Researcher: The target is creatinine amidohydrolase: MSEVQWNRLTAAELRALAARDAVVLLPIGATEQHGPHLPTGVDEFLAAEVCRRAAVLAAEHTGVVVTPSVPTGLSEHHMAFGGTLTLSLPTLHALLRDICRSVMRAGFSRILIVNGHGGNMTALNALTTELTAELSTPIAFASYFGIGREVVRDTLETQEGLMHACEGETSMMMAAFPGLIRAEHLAEAHGPRITLPAESTEPVYMAVPFDRITESGVAGDARVASPEKGERMLAGCAAALADIILRDPWAK

The starting minibinder is: MRTFEEYLNDKKRSKVHEETESGDQTFDTLVFFDDEKNVIEVVIFKETDDGEFEQIFRYIIKRSK

Co-folded model of the target and the binder:
């Protein structure tokens, strides 16, 4: 199996991948509270794992590499729970610009930012427009759970898409990172259903701190999570992402 | 329903096989491609207590036009 992770490859190996016009996956998540049962790195861990699996699949047919993940995002709405590390929007912009510019200077031209955090979605839409102009190259972005929307919807029993520390995220963490689950806290791991801000149809948007939405820190129901559901979603999202890579959305 | 061995020995389609572990459970995922390198099928097996393989998921990838 070929190594697909940027920070496990030598500079010469990366130069060879750049010469092959390899696709670069840039995973981004967050460090934010995820209820009593999950660690704060869920969004980062899952975005990175979907990227890793997708790169392994796509590597049979094209050059591909996954950067180190960006472990922090826009998480102001989780700050009241503690354990949350947030960026400001200008810092996130500058961070992504510098990473993308470094990737381009290394000789790559096809960059896909792969997001694991719902709170990043609206910002990434605007930032990828800005980055495309600033870097004079099409910088692409997708959320892994949007790429895999069908498999996620078809797997989940209590919800149609991901929420927060919910059935879906807990299931995927059970499959990929079982040692990080605090199973003794699953009974408490439930809360109201939400619509992600980027998916809302409300005519007026107002930022609401998560502690006004849920006492447990969870939106959705982690009590019905299972590693079988998690594996289905991880594999399905990774396969859908690999398919996108191989279809080359940068081609005209 | 096709068995794990039937999928593993399928030589008509390009495939990738990955084994993953989740605590005491082992999953085997096979992803199949058509001749144009599109992903067309994902199948997942779980190893049962007696060393057999149980198909737990099969998914055909559909694309919007």
């Amino acid at each position: 199996m070929s190594e697909v992770q940027w920070n496990r490859l030598t500079a010469a190996e990366l130069r060879a991948l750049a010469a092959r016009d390899a696709v670069v996956l840039l995973p981004i998540g967050a460090t934010e509270q995820h209820g009593p049962h999950l660690p704060t790195g869920v969004d980062e861990f899952l975005a990175a794992e979907v990227c890793r699996r997708a790169a392994v699949l796509a590597a049979e047919h094209t050059g591909v590499v996954v950067t180190p993940s960006v472990p922090t995002g826009l998480s102001e709405h989780h700050m009241a729970f503690g354990g949350t590390l947030t960026l400001s929007l200008p810092t996130l912009h500058a961070l992504l610009r510098d990473i993308c510019r470094s990737v381009m200077r290394a000789g790559f031209s096809r960059i896909l930012i792969v997001n694991g955090h719902g709170g990043n979605m609206t910002a990434l839409n605007a930032l990828t427009t800005e980055l495309t102009a600033e870097l004079s190259t099409p910088i692409a972005f997708a959320s892994y759970f949007g790429i895999g929307r069908e498999v996620v919807r078809d797997t989940l029993e209590t919800q149609e898409g991901l929420m927060h520390a919910c059935e879906g995220e807990t299931s995927m963490m059970m499959a990929a990172f079982p040692g990080l689950i605090r199973a003794e806290h699953l009974a408490e791991a439930h809360g109201p259903r939400i619509t992600l801000p980027a998916e809302s149809t409300e005519p007026v948007y107002m930022a609401v701190p998560f502690d006004r939405i849920t006492e447990s820190g969870v939106a959705g129901d982690a009590r019905v999570a299972s590693p079988e559901k998690g594996e289905r979603m991880l594999a399905g999202c990774a396969a859908a992402l690999a398919d996108i890579i191989l279809r080359d959305p940068w081609a005209k | 329903m096709r068995t794990f061995e039937e999928y593993l020995n399928d030589k008509k389609r390009s495939k990738v096989h990955e084994e993953t572990e989740s605590g005491d459970q082992t999953f085997d995922t096979l992803v199949f491609f058509d001749d144009e390198k599109n992903v067309i099928e994902v199948v997942i097996f779980k190893e049962t207590d007696d060393g057999e393989f149980e198909q737990i998921f099969r998914y055909i990838i559909k694309r919007s036009k």

Modeller: Every structure and change in binding here is predicted, not measured.

Researcher: Is F33Q+K37N+I56Y good or bad for binding?

Modeller: Very bad, by prediction. Originally, binder Phe33 rests against target Leu57, His61 and Leu246, binder Lys37 hydrogen-bonds to His61's backbone, and binder Ile56 meets target Glu228 and Arg232. The mutant cannot be placed reliably, but polar glutamine plausibly suits that leucine patch poorly.

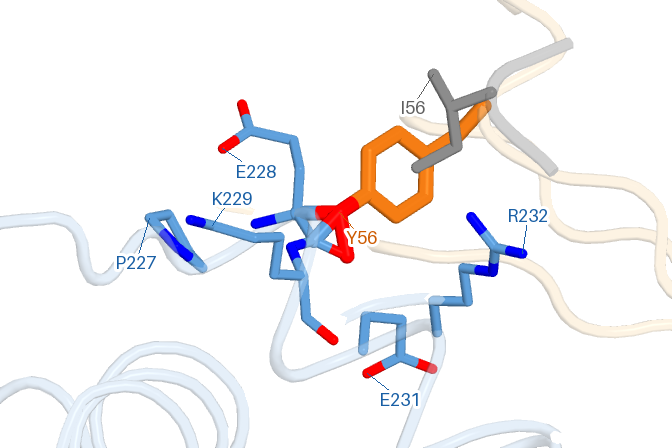
I56Y near target Glu228 and Arg232, with the old side chain gray, the new orange and target residues blue. Throughout, dashed lines are the polar contacts of just the one model drawn; the discussion ignores those that don't recur across predictions.

Researcher: Does F27D+I44F gain or lose affinity?

Modeller: It loses much of its predicted affinity and has no dependable pose. Binder Phe27 normally covers target Pro227, Glu228 and Glu231, where aspartate could be repelled. Binder Ile44 fits against target Glu231, Arg232 and Ala235, where phenylalanine might be crowded.

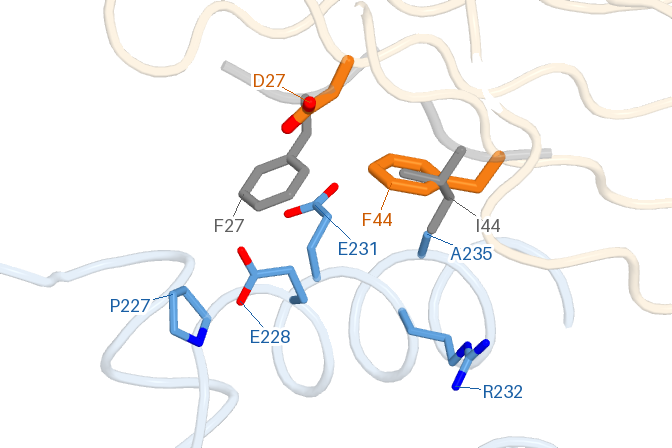
I44F and F27D near target Pro227, Glu228, Glu231 and Ala235.

Researcher: Is K12D+S14T+S22T an improvement or a regression?

Modeller: A predicted regression, with uncertain placement. Binder Lys12 and Ser14 hardly engage the target, whereas binder Ser22 hydrogen-bonds to target Met174's backbone and touches Ala175. Threonine's extra methyl might disturb that fit.

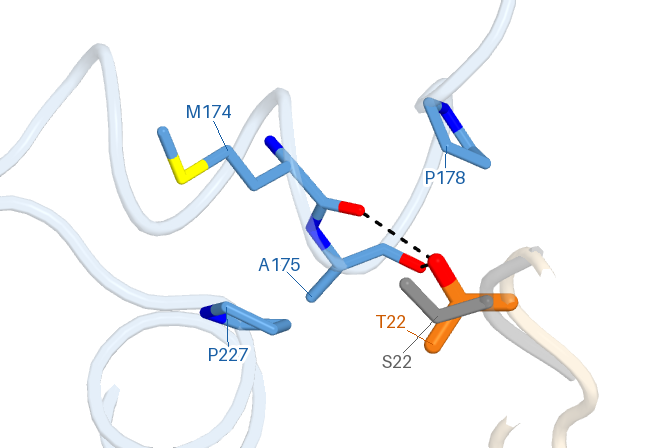
S22T near target Met174 and Ala175.

Researcher: Does S22M+I56H+I61V bind more tightly than the current lead?

Modeller: No, far less tightly in the model, which finds no convincing pose. Methionine removes the binder hydroxyl that bonds to target Met174, and histidine changes the side chain lying against target Glu228. Either could matter; binder Ile61 has no stable contact here.

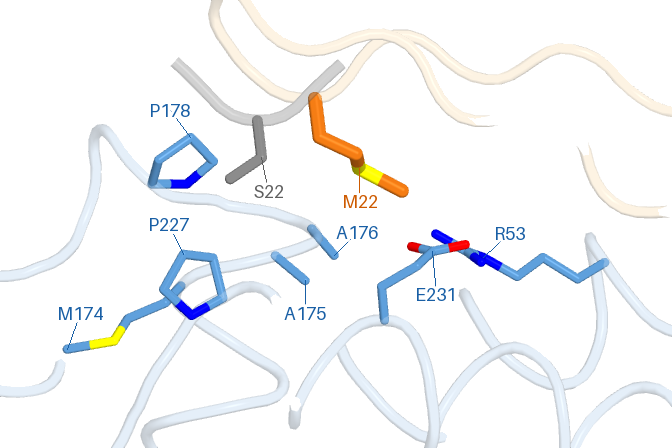
S22M near target Met174, Ala175 and Pro178.

Researcher: Does S14L+S22T+R63F improve recognition of the target?

Modeller: No, predicted recognition worsens, and the geometry is unresolved. Phenylalanine cannot keep binder Arg63's salt bridge to target Asp243. S22T also recurs, but neither it nor the peripheral S14L is tested alone.

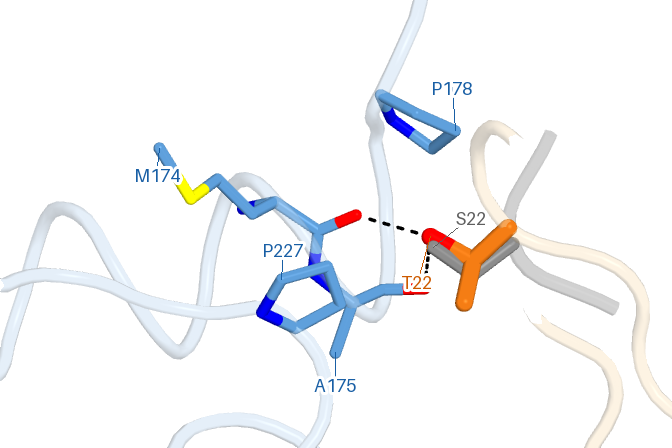
S22T beside target Met174, Ala175 and Pro227.

Researcher: Would F27R+R63E bind more weakly or more strongly?

Modeller: Much more weakly, the prediction says, without a trustworthy pose. The binder gives up its aromatic cover over target Pro227 and puts a negative charge where it previously paired with target Asp243, probably inviting repulsion.

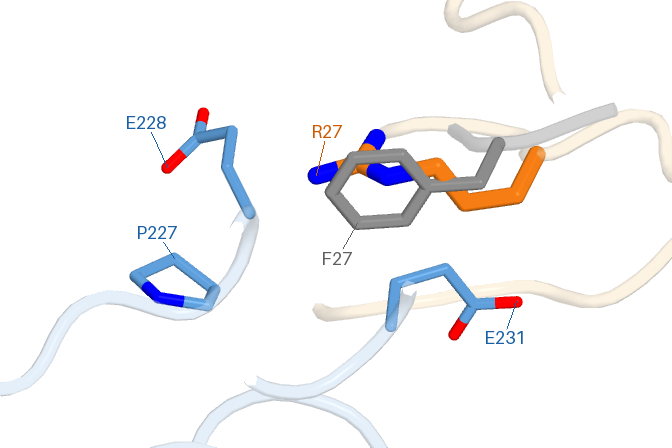
F27R near target Pro227, Glu228 and Glu231.

Researcher: Is V39Y+F57W+K62I good or bad for binding?

Modeller: Very good, by prediction, and this becomes the current lead. On the binder's fourth strand, Trp57 keeps phenylalanine's contacts with target Val151 and Arg232 and also reaches Gly236. A larger ring may fill the space beside that glycine, though no mutation is isolated.

Binder Tyr39 loses valine's contacts with target Asp243, which binder Ile40 now meets, while binder Ile62 only grazes target Arg247. Binder Thr20 gains a hydrogen bond to target Arg53 and packing against Glu231, and binder Lys37 leaves target His61.

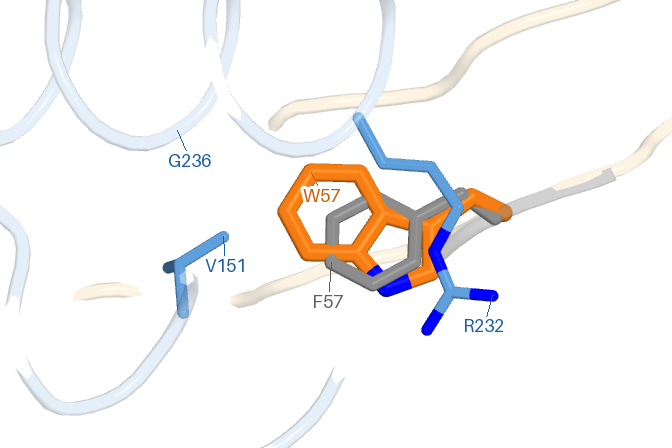
F57W near target Val151, Arg232 and Gly236.

Researcher: Does I44N+I61K gain or lose affinity against the new lead?

Modeller: It loses heavily in the prediction and cannot be positioned confidently. In the lead, binder Ile44 lies against target Glu231 and Arg232, and binder Ile61 now covers target Ala239 and Ala240. Polar replacements probably sacrifice that nonpolar packing.

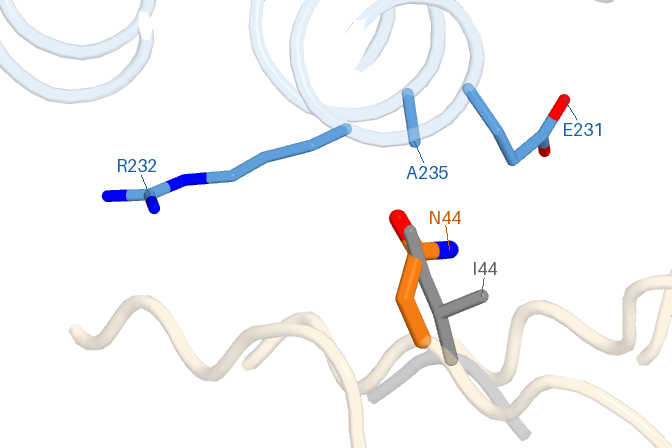
I44N near target Glu231, Arg232 and Ala235.

Researcher: Is E18Y+T20H+E21W an improvement or a regression?

Modeller: A large predicted regression. On the binder's first strand, Tyr18 trades a salt bridge with target Arg52 for packing against Arg53. Binder His20 loses threonine's hydrogen bond to Arg53, and binder Trp21, like the glutamate before it, merely brushes target Ala175 and Pro178. Bulk seems a poor substitute for polar pairing here.

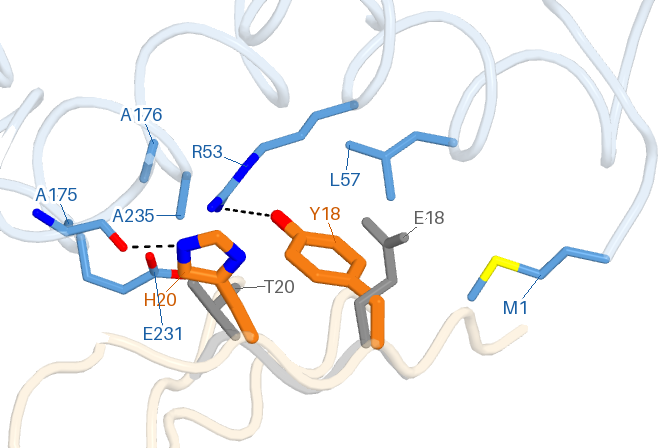
T20H and E18Y near target Arg53, Ala175 and Glu231.

Researcher: Does D35L+Y59R bind more tightly?

Modeller: No, about as tightly in the model, so the lead stays. Binder Leu35 brings its loop into contact with target His61. Binder Arg59 still touches target Val151 but exchanges a hydrogen bond to Glu150 for a salt bridge to Asp154. Lost packing at binder Thr20, Ser22 and Trp57 may offset the gains.

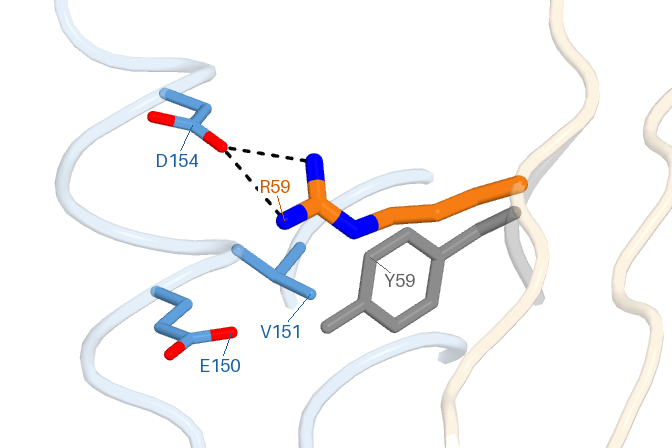
Y59R near target Glu150, Val151 and Asp154.

Researcher: Does I44W+I56S+R63D improve recognition?

Modeller: No, predicted recognition worsens sharply, leaving no clear pose. Tryptophan may be too large against target Glu231 and Arg232, serine offers little surface to target Glu228, and aspartate forfeits the salt bridge with target Asp243.

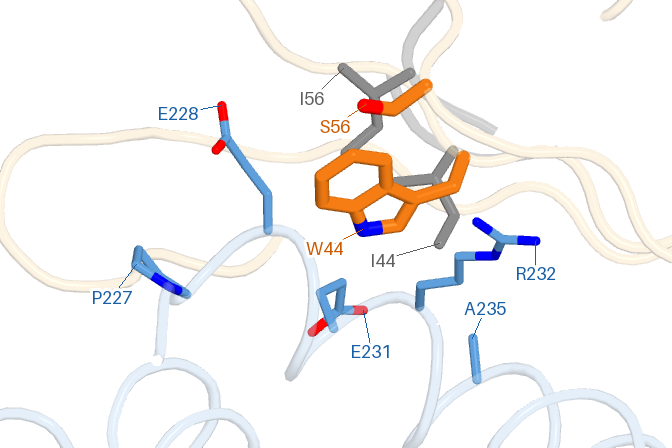
I44W and I56S near target Glu228, Glu231 and Arg232.

Researcher: Would S14L+E18Y bind more weakly or more strongly?

Modeller: Much more weakly is the expectation. Binder position 14 goes from marginal contact to nothing steady. Binder Tyr18 again abandons target Arg52 for Arg53, and binder Thr20 loses its Arg53 hydrogen bond and its packing against target Glu231. Two large losses sharing E18Y suggest the glutamate matters.

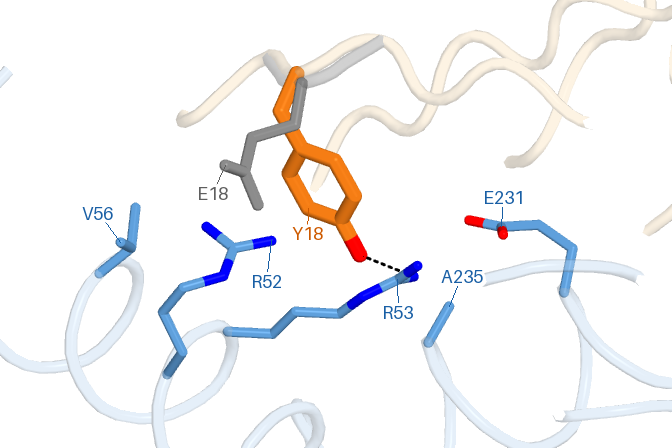
E18Y near target Arg52, Arg53 and Val56.

Researcher: Is Q25L+I40V+Y59H good or bad for binding?

Modeller: Bad, as modelled. Binder Leu25 settles onto target Pro227, and binder Ser14 gains a hydrogen bond to target His61. However, the binder's shorter Val40 scarcely reaches target Asp243, and its His59 keeps target Val151 but loses Glu150. Binder Thr20 also loosens from target Arg53 and Glu231. The losses apparently outweigh the gains.

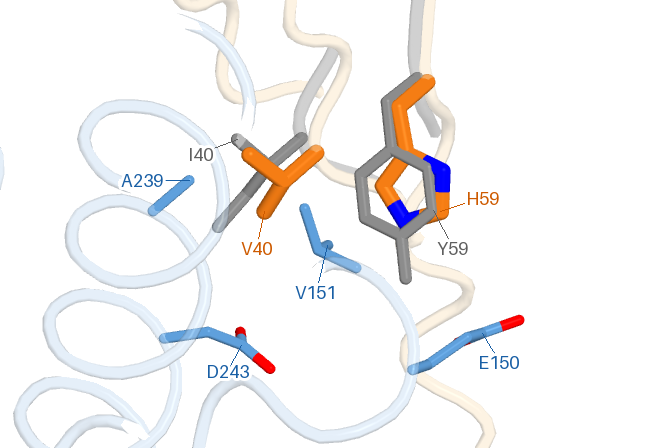
Y59H and I40V near target Glu150, Val151 and Asp243.

Researcher: Does F33P+K46Y+Y59F gain or lose affinity?

Modeller: It loses a great deal of predicted affinity, and its placement is unreliable. Proline removes the ring against target Leu57, His61 and Leu246 and may distort the binder's second strand. The other mutations remove the charge pairing with target Glu228 and the hydroxyl bonding to target Glu150.

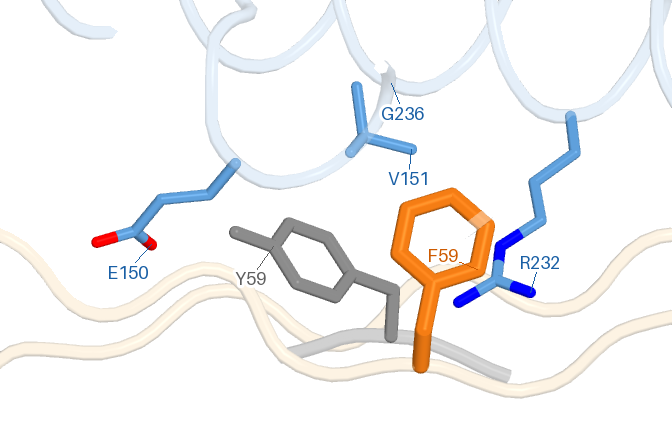
Y59F near target Glu150 and Val151.

Researcher: Is Y59M+R63E an improvement or a regression?

Modeller: A severe computed regression, with no settled pose. Methionine cannot reproduce binder Tyr59's hydrogen bond to target Glu150, but D35L+Y59R loses that bond without a net penalty. Charge reversal beside target Asp243 is therefore the likelier cause.

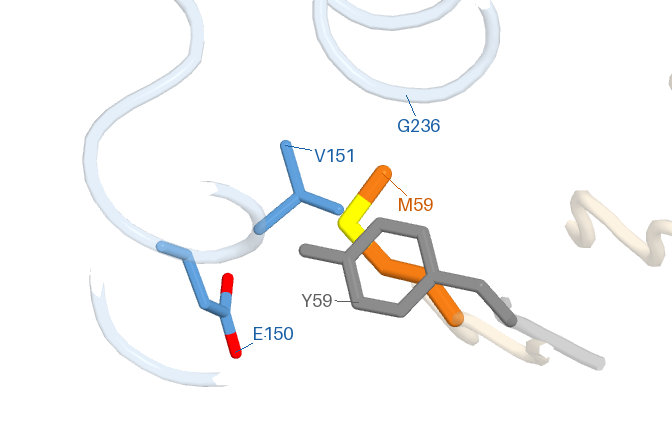
Y59M near target Glu150, Val151 and Gly236.

Researcher: Does V31I+K46Y bind more tightly?

Modeller: No, far less tightly by prediction. Binder Ile31 touches target Leu57 just as valine does, while binder Tyr46 loses the salt bridge to target Glu228 and finds no replacement. That may be the main cost, although binder Thr20 and Ser22 also shift their contacts.

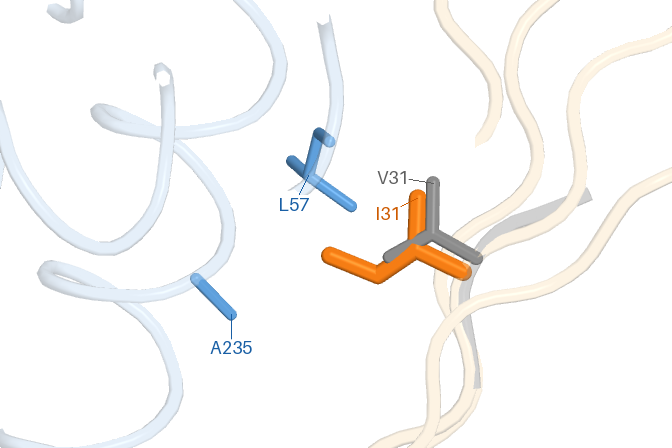
V31I near target Leu57 and Ala235.

Researcher: Does Y59H+S64K improve recognition?

Modeller: Yes, predicted recognition improves, making this the current lead. Binder His59 retains target Val151 but loses Glu150. Binder Lys64 puts a like charge near target Arg247, which serine only skims, and binder Arg63 loses packing against target Asp243 while keeping the salt bridge. These contacts do not explain the gain.

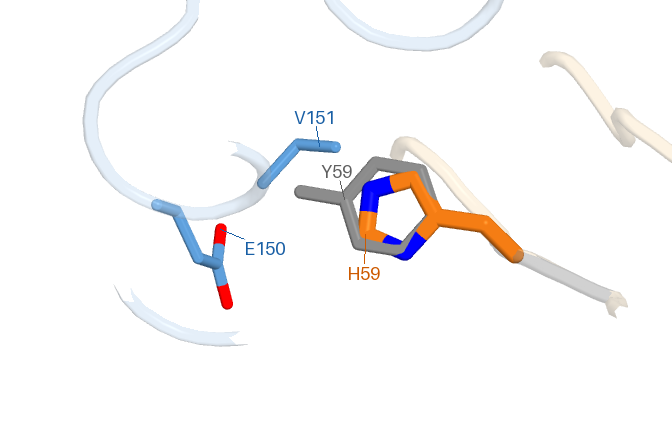
Y59H near target Glu150 and Val151.

Researcher: Which design is best overall?

Modeller: The one carrying V39Y+F57W+Y59H+K62I+S64K, with a confidently modelled interface and far better predicted binding than the start: MRTFEEYLNDKKRSKVHEETESGDQTFDTLVFFDDEKNYIEVVIFKETDDGEFEQIWRHIIIRKK

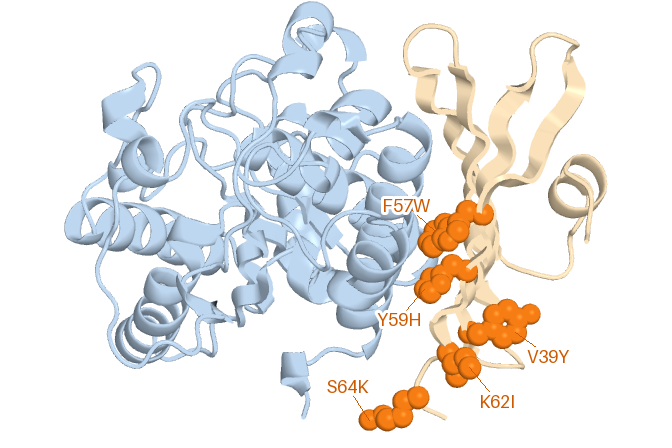
The final complex, with the target pale blue, the binder pale orange and side chains that differ from the start as orange spheres.

Researcher: What does this target want from a binder?

Modeller: The predictions favor strands laid across its helices, with nonpolar packing supported by salt bridges. Binder Phe27 covers target Pro227, binder Phe33 meets target Leu57 and Leu246, and binder Trp57 spans target Val151, Arg232 and Gly236. Isoleucines at binder positions 40, 44, 56 and 61 complete the packing.

They also favor an acid at binder position 18 for target Arg52, bases at 46 and 63 for target Glu228 and Asp243, and small hydroxyl side chains at 20 and 22 for target Arg53 and Met174. Binder position 59 appears more tolerant, with tyrosine, arginine and histidine all touching target Val151.

They disfavor acids at binder positions 27 and 63, polar replacements at the packing positions, and extra bulk at 18, 20, 22 or 44. Because the mutations come in groups, each preference remains an inference.